# Side-chain edits in a minibinder against a GntR family regulator

The target was a DNA-binding GntR family transcriptional regulator from Kaistiaceae.

Target sequence: MKNPKPKDFPQKRRSAVVAARPVPAAAGGAEDASSAEAFKLLRADIISGELAAGARLRFIELQARYGLGTSPLREALSRLAADRLVLQEVNRGFRVPPLSRADFKDIARLRIELERSAIEAAVRSGDEAWEEGVVLAHHRLRRLGRQEAAPEEPAVPEEWEARHRAYHAALIAACPSPWTLHFCAVLHDQFDRYRRAAGRDPVVQIGLSRQHEQLIEAALARDAARAGAVLAEHIADTAEAVLARMDRIETVAAGE

Starting binder sequence: SEDEELLKFIEDLIDEGGEAYGLDDEAVDVLKKQAKKYLEYFKVKSPEEIKEFMEQVFKTFLE

Predicted starting complex, target first:
């Protein structure tokens, strides 16, 4: 029996829109590649806020934005709706979910519960390859020098975001529960949508590198309880900073 | 103690900035909790440096 991961789900086949792409598509694989491309582009723009929270997602606008046809876009939106990064409304099409305090509190609470469980299991189950993966991911993050970075910088560089996410993924990768890992990834995306909207918190940034050091120290020492506690604190500190800014980022229920 | 005096200085800055920037009680409480947690970072700073740092923090609530 296959372990269900987001990447393992079957891809739907649609052929009608390959001709709309600006880059020549390979045979048969172009339709699957278009759907996968649409998913990646939509997901990235929703998490970053380029597609605004609460905004209606109209196919004519999405086609213009991405140069993709309706079929791959619909398939991608349906996949995003399954993970609640998109809302599918009866007779209203698709919408980016709003940002709300109550929703974020729920996301943060569950993320802490699941990621604590995941890292504790990973620390107990991980082998040498897992340890090497954690060490490498930490090393790559540390080399960017974003730890304790200047608080006046307006945005976190995308490379730092990628390496930070890779480090968190490496820490939990040895968790033997594919369902736990799947929902950790879903909740991480949801959490990041809020975190990116709230922007940097200079005070939280003071502690990030220390917490990252504490995580790898606990992981290599096989101290599962300490790894779980530090990870929970790490997520909670960020969640508190986001909540403090919710009045500025919360989406007002506006008429369209 | 020196730690208590420093924390009070920072908490006063947070109260004053909170009023000036229109921060709600939750934001003020979070900032005070964080300042206490990271007090060691502030111990090596002059009062002027702390004021400048906290001003940058308050500005992150304007957007």
């Amino acid at each position: 029996m296959k372990n269900p991961k987001p990447k393992d789900f079957p891809q739907k086949r649609r052929s009608a829109v390959v001709a709309a792409r600006p880059v020549p598509a390979a045979a048969g694989g172009a339709e699957d590649a278009s759907s996968a491309e649409a998913f990646k582009l939509l997901r990235a723009d929703i998490i970053s806020g380029e597609l605004a929270a609460g905004a209606r997602l109209r196919f004519i606008e999405l086609q213009a934005r991405y140069g993709l046809g309706t079929s791959p876009l619909r398939e991608a939106l349906s996949r995003l709706a399954a993970d609640r990064l998109v809302l599918q409304e009866v007779n209203r099409g698709f919408r980016v979910p709003p940002l709300s305090r109550a929703d974020f509190k729920d996301i943060a609470r569950l993320r802490i519960e699941l990621e604590r469980s995941a890292i504790e299991a990973a620390v107990r189950s991980g082998d040498e390859a897992w340890e090497e993966g954690v060490v490498l991911a930490h090393h790559r993050l540390r080399r960017l020098g974003r730890q304790e970075a200047a608080p006046e910088e307006p945005a976190v560089p995308e490379e730092w975001e990628a390496r930070h996410r890779a480090y968190h993924a490496a820490l939990i990768a040895a968790c033997p529960s594919p369902w736990t890992l799947h929902f950790c990834a879903v909740l991480h995306d949801q959490f990041d949508r809020y975190r990116r909207a709230a922007g940097r918190d200079p005070v939280v940034q003071i502690g990030l590198s220390r917490q990252h050091e504490q995580l790898i120290e606990a992981a290599l020492a096989r101290d599962a309880a300490r790894a779980g506690a530090v990870l929970a604190e790490h997520i909670a500190d960020t969640a508190e900073a986001v909540l403090a800014r919710m009045d500025r980022i919360e989406t007002v229920a506006a008429g369209e | 103690s020196e730690d208590e005096e420093l924390l009070k200085f920072i908490e006063d800055l947070i109260d004053e900035g909170g009023e000036a920037y229109g921060l709600d009680d939750e934001a003020v409480d979070v900032l005070k909790k964080q300042a206490k947690k990271y007090l060691e970072y502030f111990k090596v700073k002059s009062p002027e440096e702390i004021k400048e740092f906290m001003e940058q923090v308050f500005k992150t609530f304007l957007e």

All structures and changes in binding described here were computed predictions, not laboratory measurements.

Step 1. The binder received isoleucine in place of both Glu26 and Val30, asparagine in place of Lys33 and tyrosine in place of Thr60. It ranked lower than the start, which remained the incumbent. On binder helix 2, Glu26 and Lys33 had formed salt bridges with target Arg101 and Glu240, respectively, while Val30 lay against Glu240 and Ala244. On helix 3, Thr60 had hydrogen-bonded to target Arg245. Losing polar pairings may have hurt, but the variant could not be placed reliably.

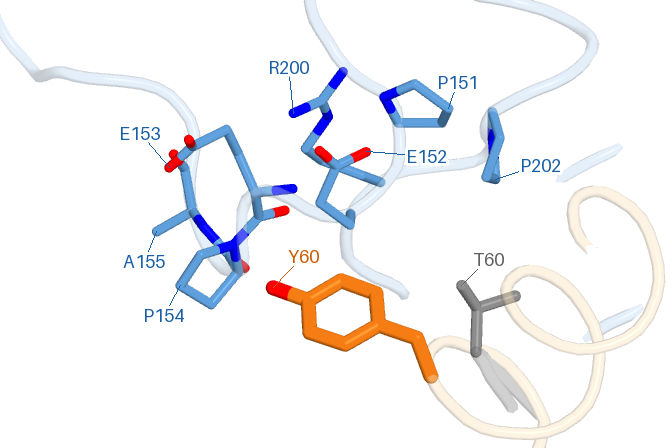
Tyrosine (orange) in place of Thr60 (gray), overlaid on the earlier pose near target Pro151, Glu152 and Pro202 (blue). The close-ups each come from a single predicted structure, whose polar contacts are dashed; the text counts only contacts that most of the models share.

Step 2. With valine in place of Ala35 and lysine in place of Leu62, predicted binding was far stronger, and this became the incumbent. Val35 on helix 2 grazed target Val203, and Lys62 on helix 3 only brushed target Arg248, as leucine had. Binder Phe42 newly met target Ile206, but these small changes hardly explained so large a gain.

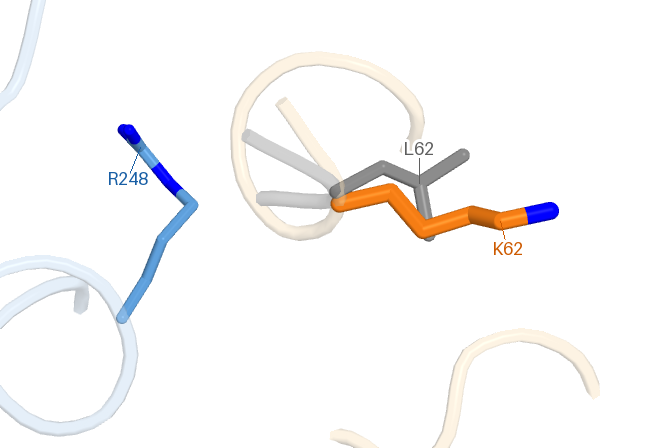
Lysine in place of Leu62, beside target Arg248.

Step 3. Phenylalanine in place of both Val30 and Lys62, methionine in place of Gln34 and isoleucine in place of Thr60 ranked far worse. The modelled placement was uncertain. Gln34 on helix 2 had rested on target Val203, and isoleucine lacked the hydroxyl that Thr60 offered target Arg245, one of several possible costs.

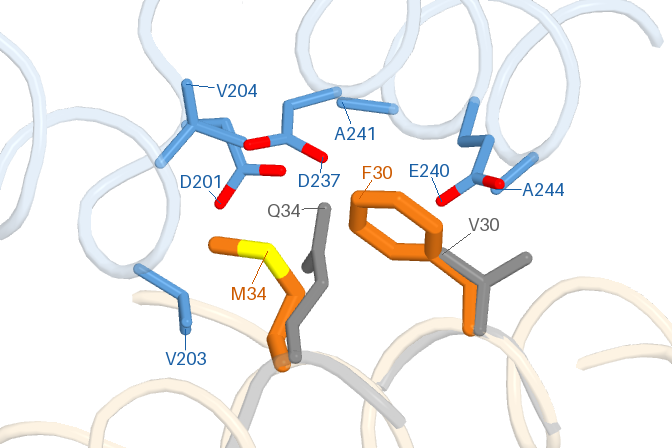
Phenylalanine in place of Val30 and methionine in place of Gln34, overlaid on the earlier pose near target Val203, Glu240 and Ala244.

Step 4. Tyrosine in place of Phe61 was predicted to diminish binding sharply. The original ring, on helix 3, had packed against target Ala244 and Arg245. An added hydroxyl can be costly to bury without a partner, though no dependable pose showed whether that happened in this background.

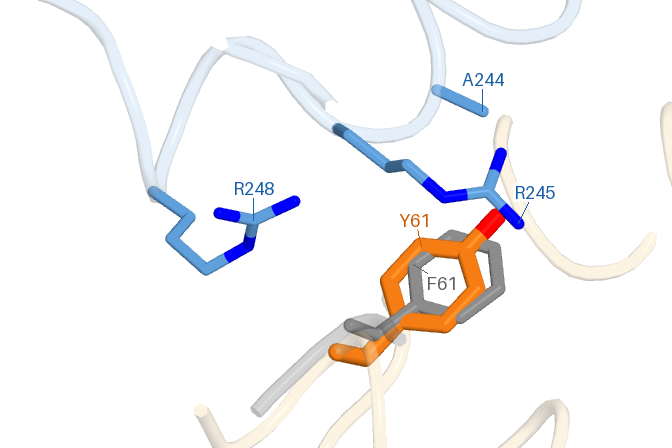
Tyrosine in place of Phe61, overlaid on the earlier pose near target Ala244, Arg245 and Arg248.

Step 5. Aspartate in place of Glu26, tryptophan in place of both Tyr38 and Tyr41, and methionine in place of Phe42 ranked far lower. The original helix 2 rings had gathered around target Ile206. Larger rings may have crowded it, or the shorter acid fallen short of target Arg101, but the new contacts were unresolved.

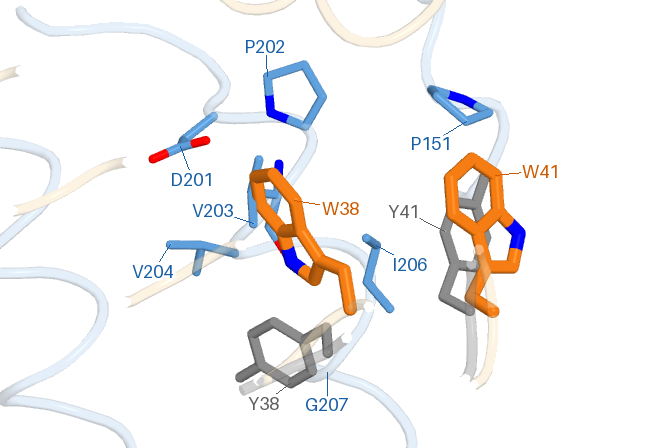
Tryptophan in place of Tyr38 and Tyr41, overlaid on the earlier pose near target Ile206 and Gly207.

Step 6. Predicted affinity was much lower with serine in place of Asp24. This binder loop residue had sat near target Asp247, so removing its charge might have eased repulsion. The old contacts did not explain the loss, and the new ones were unreliable.

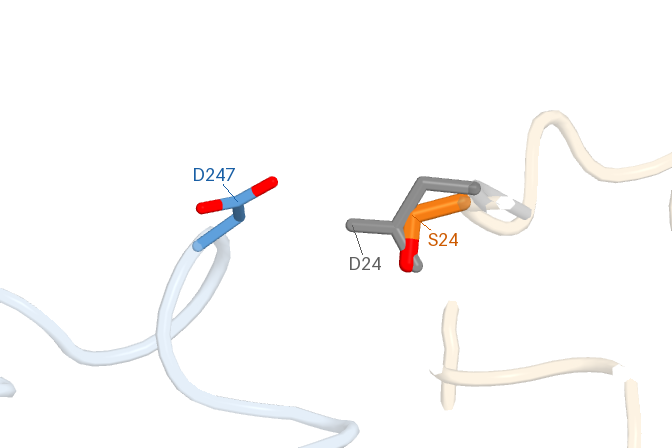
Serine in place of Asp24, overlaid on the earlier pose near target Asp247.

Step 7. Methionine in place of Gln34 and tryptophan in place of Phe53 ranked much worse, with no trustworthy pose. Phe53 on helix 3 had nestled among target Pro151, Pro202, Val203 and Ile206, a nonpolar patch that perhaps had no room for tryptophan. Either edit could have been responsible.

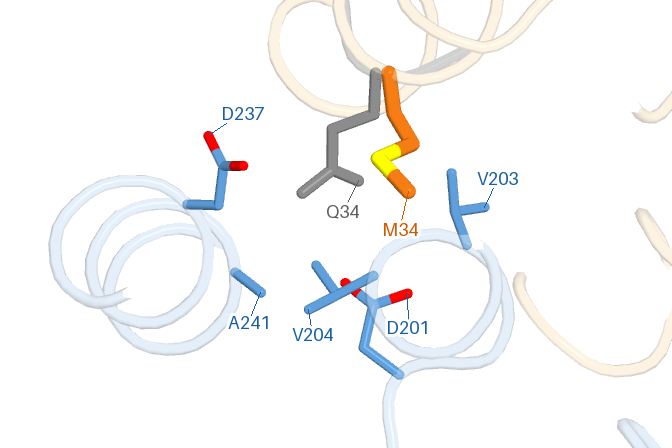
Methionine in place of Gln34, overlaid on the earlier pose near target Val203, Val204 and Asp237.

Step 8. Methionine in place of Gln56 left predicted binding far weaker. The glutamine, on helix 3, had made no consistent target contact, and the variant's placement was doubtful, so the drop went unexplained.

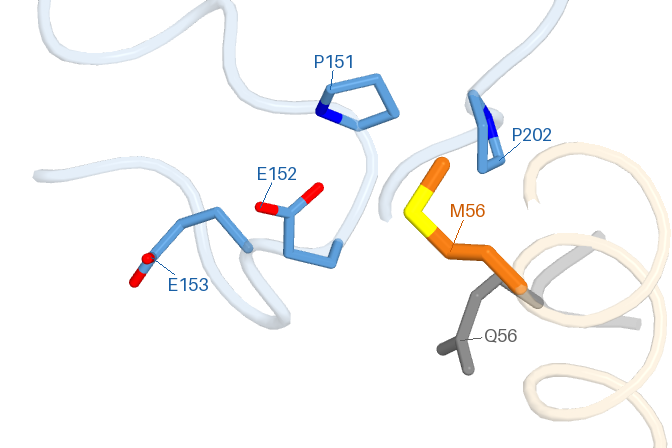
Methionine in place of Gln56, overlaid on the earlier pose near target Glu152 and Pro202.

Step 9. Glutamine in place of Glu26, paired with methionine in place of Gln34, ranked far lower. A neutral amide could not keep the salt bridge to target Arg101, and methionine removed a polar group near target Val203. No reliable structure emerged, and the two effects could not be separated.

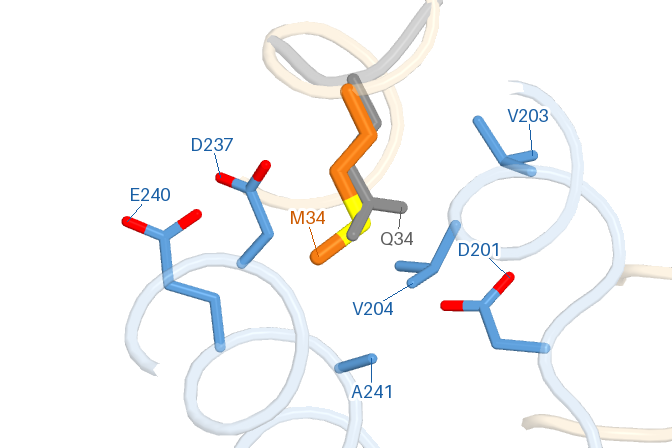
Methionine in place of Gln34, overlaid on the earlier pose near target Val203, Asp237 and Glu240.

Step 10. Phenylalanine in place of Lys37, leucine in place of both Phe42 and Phe53, and alanine in place of Glu63 were predicted to diminish binding greatly. Lys37 on helix 2 had bridged to target Glu233 and Asp237, and the terminal Glu63 had leaned on target Arg248. Lost charge pairing and smaller side chains were plausible causes, although the pose was uncertain.

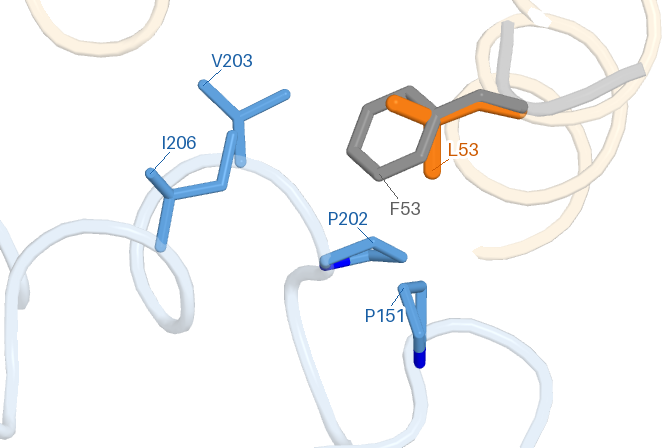
Leucine in place of Phe53, overlaid on the earlier pose near target Pro151, Pro202, Val203 and Ile206.

Step 11. Asparagine in place of Asp24, tryptophan in place of both Glu26 and Val57, and glutamate in place of Phe61 ranked far worse. Val57 on helix 3 had fitted against target Pro202 and Val203. Bulk there, or a charge where Phe61 had packed, may have disrupted the fit, but the new arrangement remained unclear.

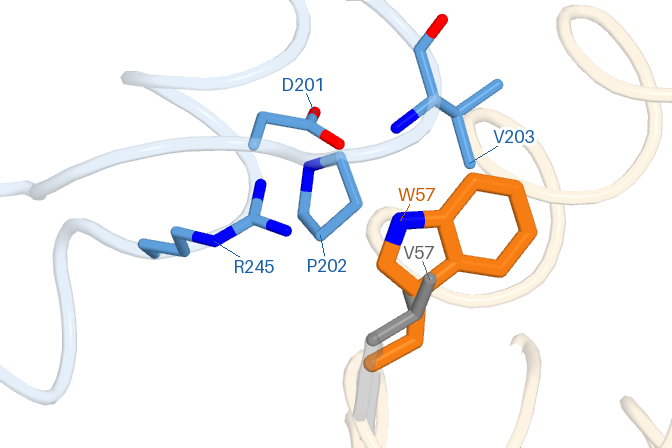
Tryptophan in place of Val57, overlaid on the earlier pose near target Pro202 and Val203.

Step 12. The edits were arginine in place of Lys37, threonine in place of Tyr38, tyrosine in place of Val57 and aspartate in place of Thr60. Predicted affinity was far lower, and the pose unreliable. Arginine kept the positive charge, but the other edits reshaped side chains lying against target Pro202, Val203 and Ile206, possibly spoiling that packing.

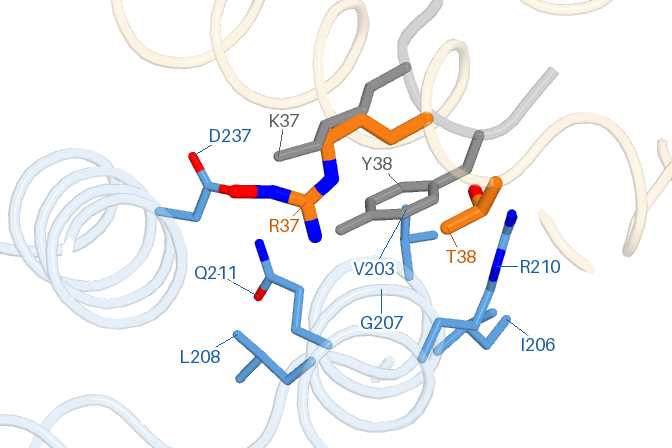
Threonine in place of Tyr38 and arginine in place of Lys37, near target Ile206, Arg210 and Asp237.

Step 13. Asparagine in place of Tyr38 ranked higher and was carried forward. Tyrosine had covered target Ile206 and Gly207, whereas the smaller amide kept the Ile206 contact and hydrogen-bonded to target Arg210. Binder Gln34 gained packing on target Val204 and hydrogen bonds to Asp237 and Glu240. These gains apparently outweighed binder Phe42 leaving Ile206 and Thr60 losing a backbone hydrogen bond to target Arg248.

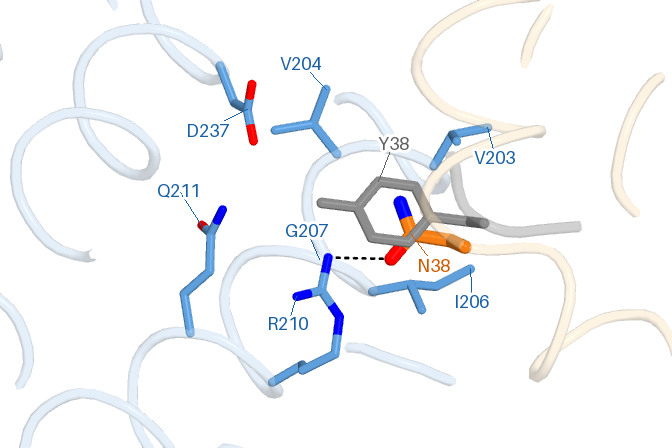
Asparagine in place of Tyr38, near target Ile206, Gly207 and Arg210.

Step 14. Serine in place of Asp24, asparagine in place of Asp29, methionine in place of Gln56 and tyrosine in place of Phe61 were together predicted to boost binding, and all joined the incumbent. Ser24 removed the like charge near target Asp247, while Asn29 on helix 2 stayed clear of the interface. Met56 reached target Glu152 and Pro202, and Tyr61 hydrogen-bonded to target Asp201 while still lying against Arg245. Binder Leu31 and Met54 also settled onto target Val203. Three of these edits had each ranked far lower alone, so their effect probably depended on Asn38, Asn29 or one another.

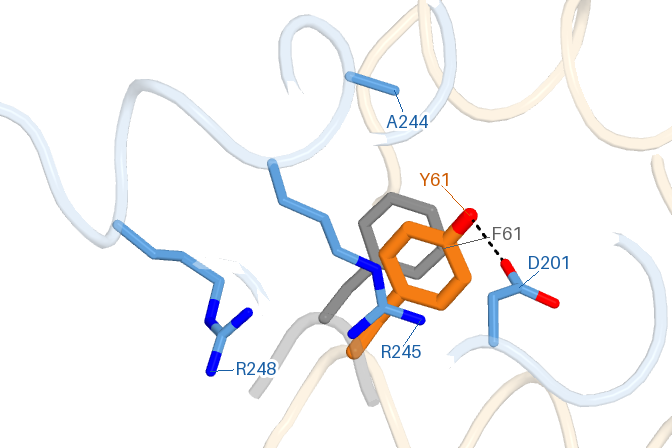
Tyrosine in place of Phe61, near target Asp201, Ala244 and Arg245.

Step 15. Lysine in place of Gln34 and phenylalanine in place of Tyr41 ranked much worse. Lys34 traded packing on target Val204 for salt bridges with Asp237 and Glu240, Phe41 stayed on target Ile206, and binder Leu31 left target Val203. The new charge pairs may not have repaid the lost packing, though the missing tyrosine hydroxyl could also have mattered.

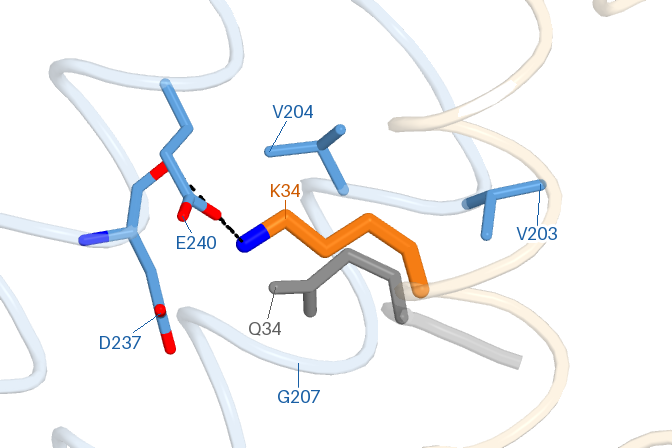
Lysine in place of Gln34, near target Val204, Asp237 and Glu240.

Step 16. With tyrosine in place of Asn38 and methionine in place of Glu63, predicted binding was weaker. Tyr38 spread over target Val203, Ile206 and Gly207 and hydrogen-bonded to Asp237 instead of Arg210, while Met63 scarcely reached target Arg248. Binder Leu31 and Gln34 lost their packing on target Val203 and Val204, though other contacts formed. The result agreed with step 13 without isolating either edit.

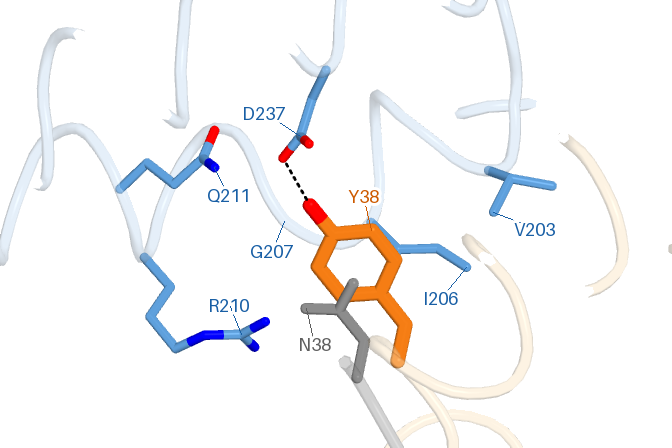
Tyrosine in place of Asn38, near target Ile206, Arg210 and Asp237.

Step 17. Phenylalanine in place of Val30, threonine in place of Ser46, lysine in place of Glu52 and serine in place of Thr60 ranked lower. Phe30 extended valine's reach to target Val204 and Ala241, and Ser60 kept a hydrogen bond to target Arg245 but left Pro202. Binder positions 46, in a loop, and 52, on helix 3, made no lasting contact. Binder Met54 and Tyr61 also lost some packing, suggesting that helix 3 sat less snugly.

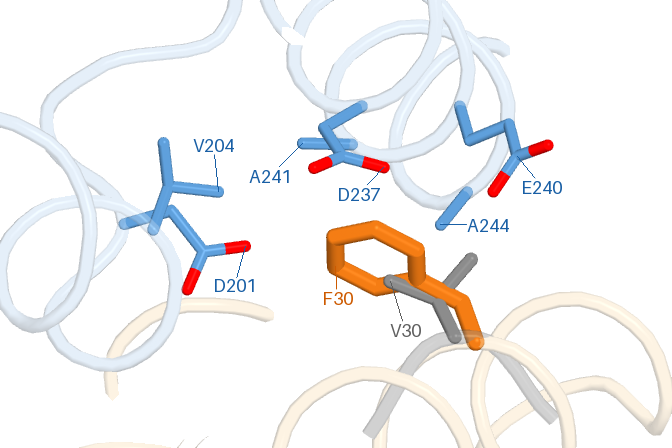
Phenylalanine in place of Val30, near target Val204, Glu240, Ala241 and Ala244.

Step 18. Isoleucine in place of Ser24, phenylalanine in place of Glu26, tryptophan in place of Asn38 and arginine in place of Met56 gave far lower predicted affinity. The edits replaced the partners of target Arg101 and Arg210 and put a charge near target Pro202. Any of these might have contributed, and no credible pose distinguished them.

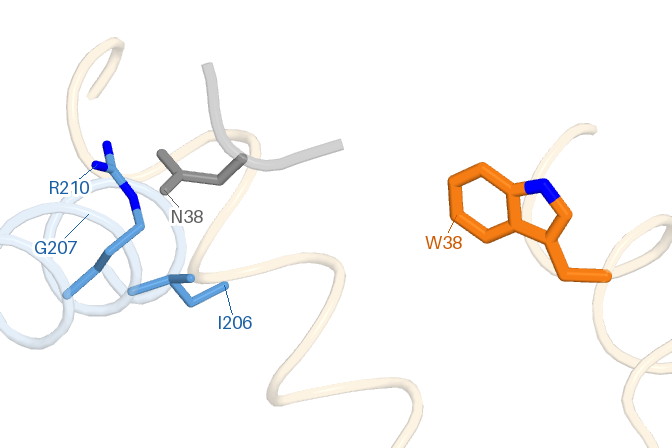
Tryptophan in place of Asn38, overlaid on the earlier pose near target Ile206, Gly207 and Arg210.

The best design was that of step 14, which ranked far higher than the start and had a confidently modelled interface. It carried Ser24, Asn29, Val35, Asn38, Met56, Tyr61 and Lys62.

Final binder sequence: SEDEELLKFIEDLIDEGGEAYGLSDEAVNVLKKQVKKNLEYFKVKSPEEIKEFMEMVFKTYKE

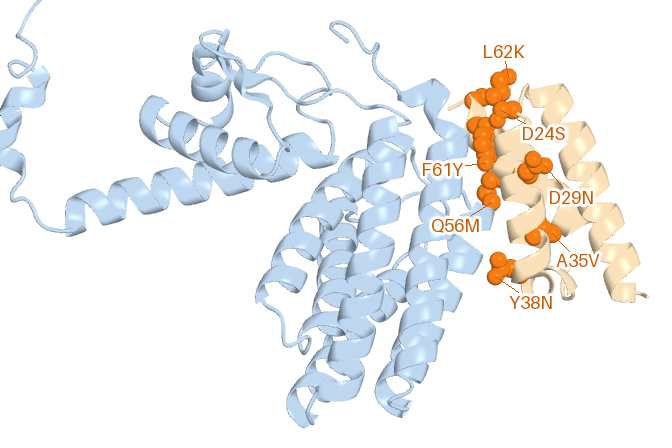
The final complex, with the target pale blue, the binder pale orange and side chains that differ from the start as orange spheres.

The predictions favored a binder that covered the target's helical Pro202, Val203 and Ile206 with nonpolar or aromatic side chains: Leu31, Tyr41, Phe53, Met54, Met56 and Val57. A compact Val30 lay against target Ala244. Around this core they favored complementary charges, with binder Glu26 facing target Arg101, Lys33 facing Glu240, and Lys37 facing Glu233 and Asp237. Neutral polar side chains completed the interface, with binder Gln34 resting on target Val204, and Asn38, Thr60 and Tyr61 hydrogen-bonding to target Arg210, Arg245 and Asp201, respectively.

The small amide at binder position 38 had the most direct support, whereas Ser24, Met56 and Tyr61 were favored only in combination. Variants with larger rings at binder positions 30, 38, 53 or 57, a replacement for Gln34, or lost salt bridges all ranked lower. Those edits came in groups, so the predictions argued against them only tentatively.